Substitutions in a minibinder against a Bacteroidota zinc/iron-chelating domain-containing protein

The target is a zinc/iron-chelating domain-containing protein from Bacteroidota.

Target sequence: MDLKAFKKKVAKKKDKLNAFLTKLDDIVPDDMPQLVAEVDKTVWQDVDCTTCANCCKSMVPTYTTKDIARISAHFGMTPKQFKDKWLEKDPDNGDWQNKQRPCQFLKDNLCSIYEIRPADCAEFPHHNKKPFDLYNDMFKQNIEYCPATFTLINRLRKRVEKEYEW

Starting binder sequence: MRNGNAEPSPAALRFASMFMRALEEALADVRGRHVSKREFREIRRNLRKRLKAAIRRGIVTQDQAAELAAEMERRLDEEAARQ

Here is the predicted structure of the unmutated complex.
Amino acid sequence: MDLKAFKKKVAKKKDKLNAFLTKLDDIVPDDMPQLVAEVDKTVWQDVDCTTCANCCKSMVPTYTTKDIARISAHFGMTPKQFKDKWLEKDPDNGDWQNKQRPCQFLKDNLCSIYEIRPADCAEFPHHNKKPFDLYNDMFKQNIEYCPATFTLINRLRKRVEKEYEW
Amino acid sequence: MRNGNAEPSPAALRFASMFMRALEEALADVRGRHVSKREFREIRRNLRKRLKAAIRRGIVTQDQAAELAAEMERRLDEEAARQ
Repeated sequence: MDLKAFKKKVAKKKDKLNAFLTKLDDIVPDDMPQLVAEVDKTVWQDVDCTTCANCCKSMVPTYTTKDIARISAHFGMTPKQFKDKWLEKDPDNGDWQNKQRPCQFLKDNLCSIYEIRPADCAEFPHHNKKPFDLYNDMFKQNIEYCPATFTLINRLRKRVEKEYEW
Repeated sequence: MRNGNAEPSPAALRFASMFMRALEEALADVRGRHVSKREFREIRRNLRKRLKAAIRRGIVTQDQAAELAAEMERRLDEEAARQ
């Protein structure tokens, strides 16, 4: 999806999707896991992340100790050397994250270390976190940056409004 | 009329069961993944939000919510220490 067209869709739908997610904090359909799985499957049929890379451009992954060990070894560096060169500690929570945006490993709209990328990147956009309805605040953020998440939440909203007295 | 140590209503019992199920599911999920401190704060914040909403809606009392909160904090602190 073109990012300009995406931003226009977000501006049009953001308040409706935020209201849906706010209500989902209080009222959860009994079959939510099944609903999410069915809807998420349809999203990946229509959304191609290789044409977007917006998360690599504007967001920062969190690195685990295992991520740092694996990736630094790939570059022939110690974990300390890797942290000094590429990472900073988040002052609020102490987690290691990229110093820069866009990500230092983004090359030609693709991750140059894809096969060994941080777990945070491998799990993004985090549609598989459980229980799904625990993460509504994360989804409020991500619908503004991720076409896959926007599409998921918009289709889920339509499905729930149709099938439940919402 | 109920005494000062009234038994939980059916709605309070259902809420407590759903709350503990969500906590157990979140704990099982994080054990299957390595998670950041940011994610633990997110889980904690979101579960506290459910407790506050349940109090405001009259589903649980402050004391009932405090019991659920104490168990939540204990379980999350224990899991965060393992990570």

All structures and effects on binding here are a model's predictions, not measurements.

The first design makes the substitution D29E, and the predicted change in binding is a large decrease. In the binder's first helix, D29 lies against target K130 and hydrogen-bonds to its backbone, whereas E29 only grazes it. The charge is unchanged, so the extra length probably spoils the fit.

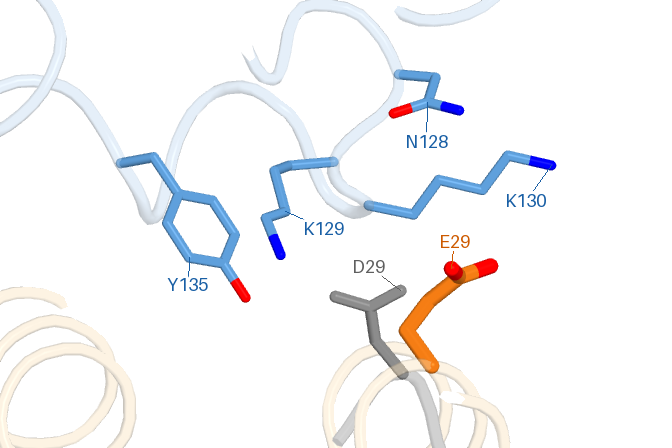
D29E near target K129 and K130, with the old side chain gray, the new one orange and target residues blue. Dashes in these pictures mark polar contacts in a single prediction; the discussion ignores those that don't recur across predictions.

For R33Q, the expected effect on affinity is detrimental. This binder loop arginine forms a salt bridge with target E123, despite sitting near the like charge of target K129. Glutamine hydrogen-bonds to K129 instead, which apparently does not make up for the lost ion pair.

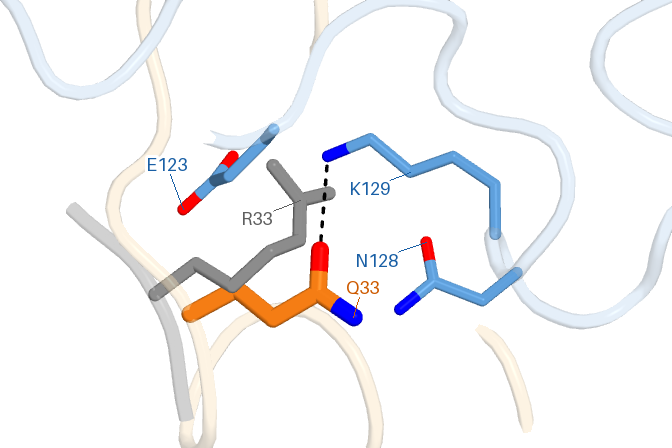
R33Q with target E123, N128 and K129.

With D29N, predicted binding moves downward. Asparagine still rests on target K130 but loses the backbone hydrogen bond. Taken with D29E, this suggests that the site needs both the short reach and the carboxylate of aspartate.

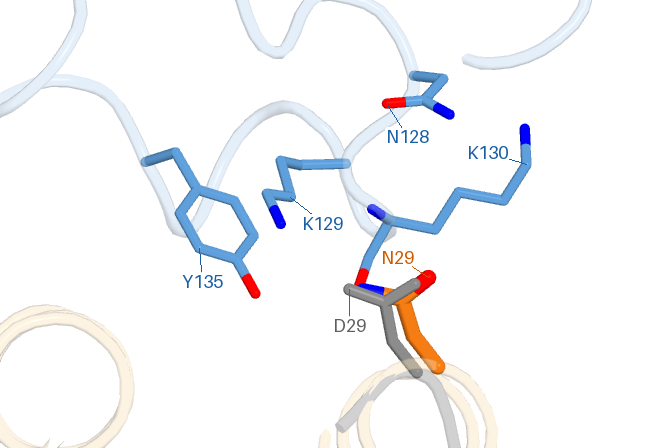
D29N beside target K129 and K130.

Together, A6G and H34N seem favorable to binding in the model. Binder position 6 makes no lasting target contact before or after. Loop residue H34 merely leans on target T64, while N34 hydrogen-bonds to target T64 and D67 and also touches K66 and A119. A small amide that both donates and accepts hydrogen bonds suits this polar patch, though neither substitution is tested alone. Both are carried forward in the best design so far.

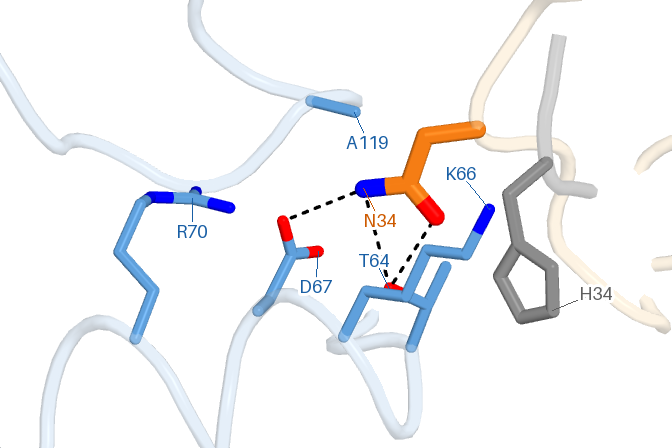
H34N among target T64, K66, D67 and A119.

The call for K49R is that predicted binding stays about flat. From the binder's second helix, either side chain forms salt bridges with target D25 and D137, so a long positive residue seems sufficient. Lysine stays.

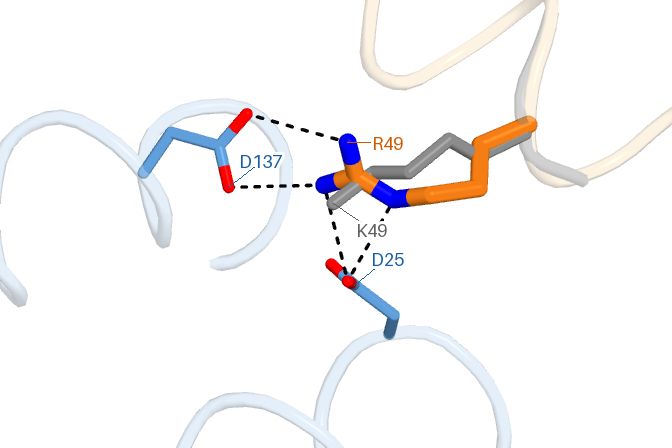
K49R with target D25 and D137.

Pairing N46D with R57L gives a large decrease in computed binding. In the second helix, binder N46 hydrogen-bonds to target D25 and the D133 backbone and touches L134, while binder R57 pairs with target D26. Neither replacement holds a contact, and the binder sits differently. Adding a negative charge and removing a positive one plausibly both hurt on this acidic surface, but their shares cannot be separated.

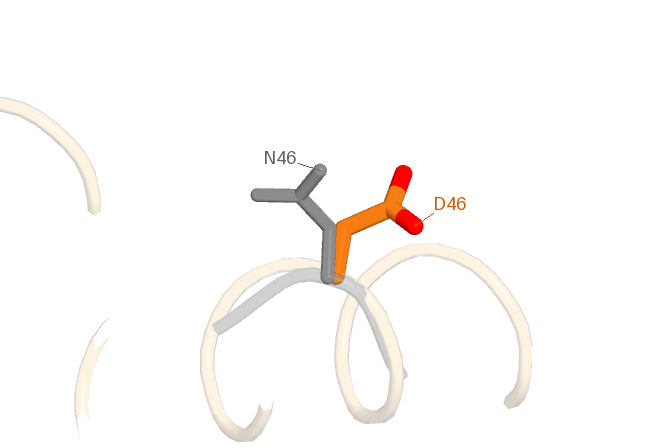
N46D, with the old binder overlaid on the new pose and no target residue near enough to draw.

The expected effect of R33N with R41M is strongly detrimental. Binder N33 gives up the salt bridge to target E123. In the second helix, M41 keeps the arginine's contact with target N93 but not its salt bridge to D95. Binder N34 also loses its hydrogen bond to target T64. The loss at 33 echoes R33Q, though either substitution may contribute.

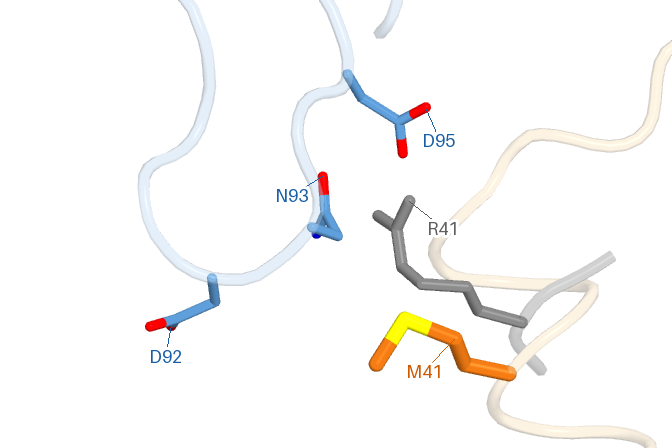
R41M near target D92, N93 and D95.

R50E sends predicted binding sharply downward. Binder R50, in the second helix, forms a salt bridge with target D133. Glutamate finds no stable partner and the pose changes, probably because repulsion replaces attraction.

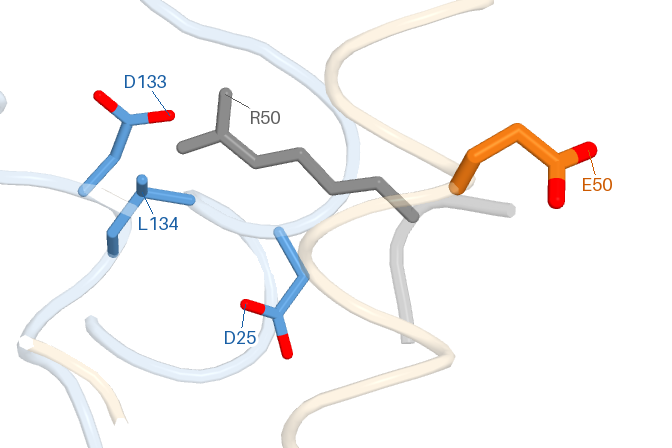
R50E with target D25, D133 and L134.

N46S appears favorable to modelled binding. Serine trades the asparagine's hydrogen bonds to target D25 and the D133 backbone for one to the L134 backbone, and still nestles against L134. A smaller polar side chain may simply fit better here. With S46 added, this becomes the best design so far.

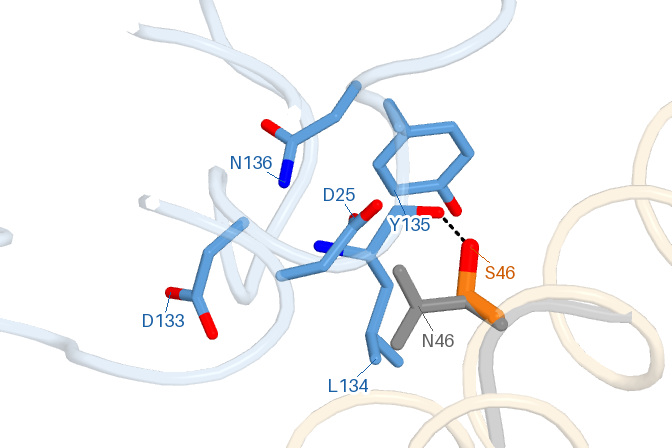
N46S near target D25, D133 and L134.

For R41K, the computed call is roughly flat. The arginine's contacts with target N93 and D95 give way to a hydrogen bond to the target D92 backbone, while the backbones of binder K37 and R38 bond to D95. The salt bridge thus looks replaceable, but arginine is retained.

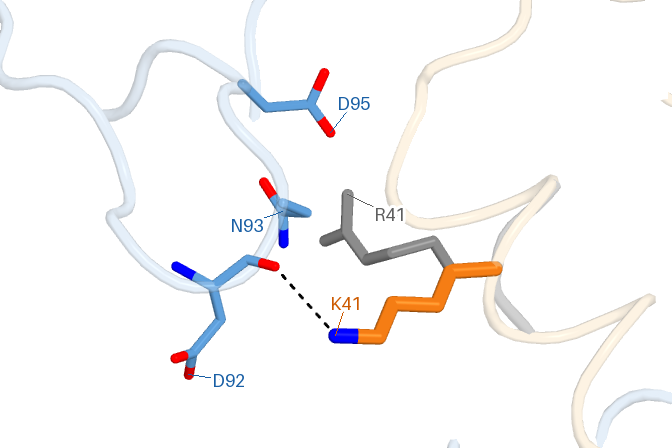
R41K with target D92, N93 and D95.

Combining R33W and S46W brings a large predicted decrease in binding. The model cannot place this binder with confidence, so the new contacts are unknown. Bulky rings replace the residues that met target E123 and L134, and lost charge, crowding or both could be responsible.

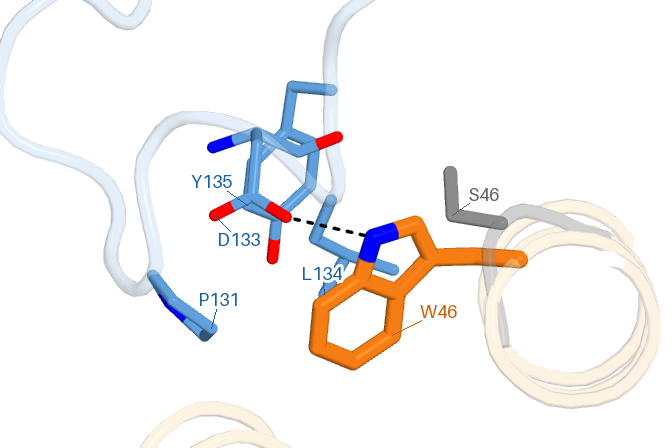
S46W near target P131, D133, L134 and Y135.

For R38D, the expected effect on affinity is strongly detrimental. Binder R38, early in the second helix, only brushes target V60, T62, D95 and D120. Aspartate keeps no lasting contact and the binder repositions. Losing a positive charge near two target aspartates may matter more than these faint contacts imply.

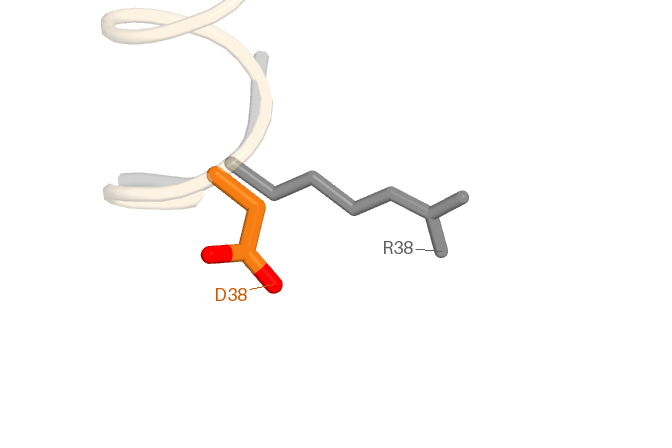
R38D, with the old binder overlaid on the new pose and no target residue within drawing range.

With R45Y, predicted binding moves in neither direction to any clear degree. This second-helix arginine forms a salt bridge with target D137, and tyrosine lies against the same residue instead. The charge seems dispensable here, but with no gain, R45 stays.

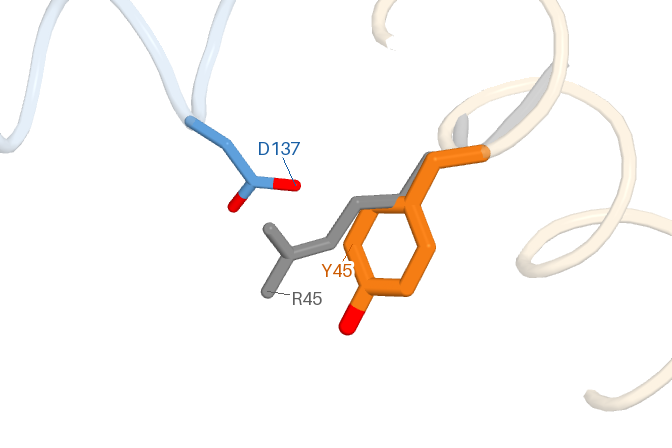
R45Y beside target D137.

R41F looks very unfavorable to modelled binding. The contacts with target N93 and D95 disappear, and in an altered pose the phenylalanine just skims target D30. Since lysine is tolerated, a wholly nonpolar ring may be a poor match for this polar loop.

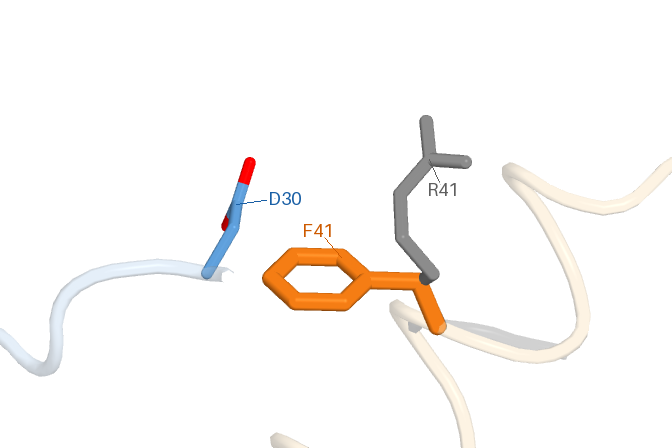
R41F near target D30, with the old binder overlaid on the new pose.

The call for K49Y with R50H is that predicted binding is far down. Binder K49 loses its salt bridges to target D25 and D137, and R50 its salt bridge and backbone hydrogen bond to D133. Both rings settle on target D25, apparently a poor exchange for those charge pairs, although neither substitution is isolated.

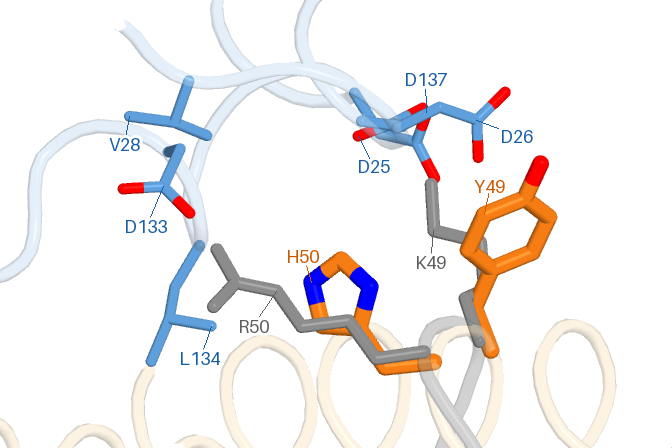
K49Y and R50H with target D25, D26, D133 and D137.

For I43T, the computed change in binding is a large decrease. Binder I43, in the second helix, sits against target Y135, whereas threonine makes no persistent contact and the pose shifts. The smaller, more polar side chain probably removes a hydrophobic anchor.

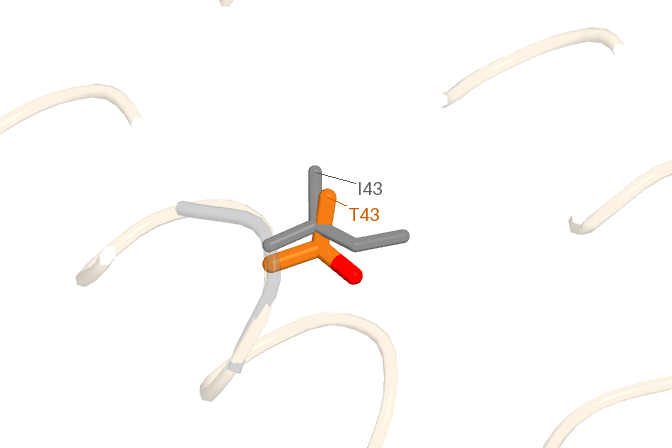
I43T, with the old binder overlaid on the new pose and no target residue close enough to show.

Little effect on affinity is expected from R41H. Histidine keeps the contact with target N93 and loses the salt bridge to D95, which again bonds to the backbones of binder K37 and R38. Arginine, lysine and histidine can all donate hydrogen bonds, which may be what sets them apart from phenylalanine. R41 remains.

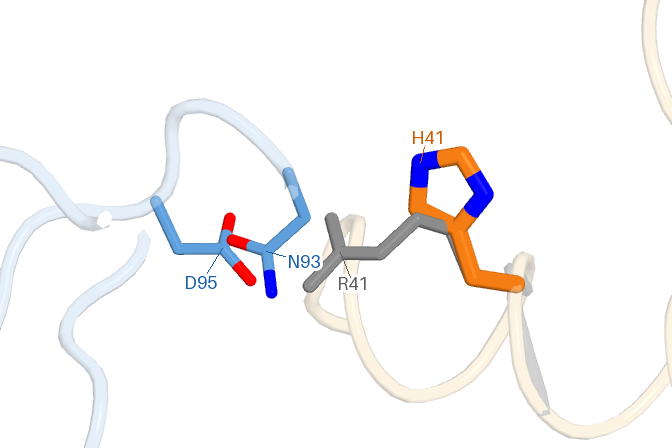
R41H with target N93 and D95.

R38A drives predicted binding steeply downward. Alanine loses the arginine's light contacts around target D95 and D120, and the binder again changes pose. No negative charge is added, so repulsion alone is unlikely to explain R38D. The arginine itself seems to matter, though its contacts do not explain why it matters so much.

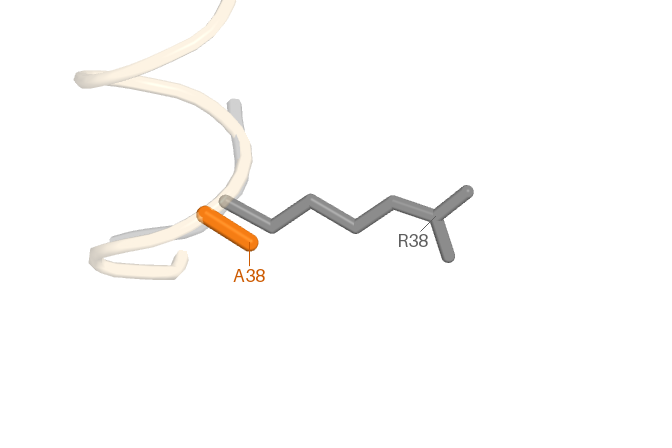
R38A, with the old binder overlaid on the new pose and no target residue near enough to appear.

The best design overall carries A6G, H34N and N46S. It is predicted to bind far better than the starting design, with a confidently modelled interface.

Final binder sequence: MRNGNGEPSPAALRFASMFMRALEEALADVRGRNVSKREFREIRRSLRKRLKAAIRRGIVTQDQAAELAAEMERRLDEEAARQ

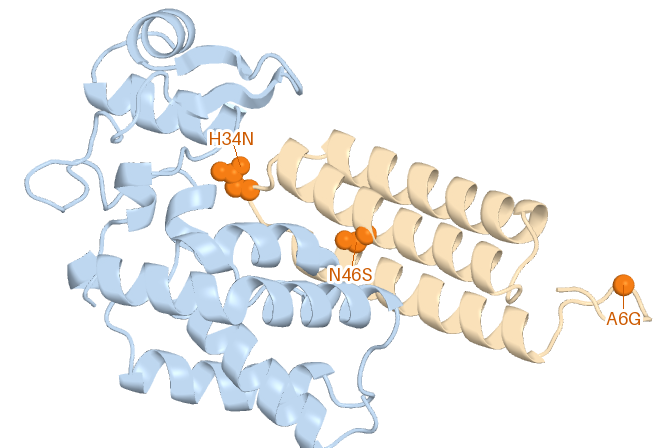
The final complex, with the target pale blue, the binder pale orange and the side chains that differ from the start as orange spheres.

The predictions favor a binder that meets this target's acidic residues with positive side chains: R33 at target E123, R50 at D133 and, less directly tested, lysine or arginine at 49 for D25 and D137, and R57 at D26. They also favor keeping binder R38, however slight its contacts look. Binder position 29 wants aspartate against target K130, and position 43 a hydrophobic side chain such as isoleucine against target Y135. Small polar residues suit two sites: serine at 46 by the target L134 backbone and, probably, asparagine at 34 by target T64 and D67.

Binder position 41 accepts arginine, lysine or histidine, and 45 accepts arginine or tyrosine. The predictions argue against acidic residues at 38 or 50, phenylalanine at 41, threonine at 43, and lengthening or neutralizing D29. Aspartate at 46 and aromatic rings at 33, 46, 49 or 50 also look risky, though these appear only in paired substitutions.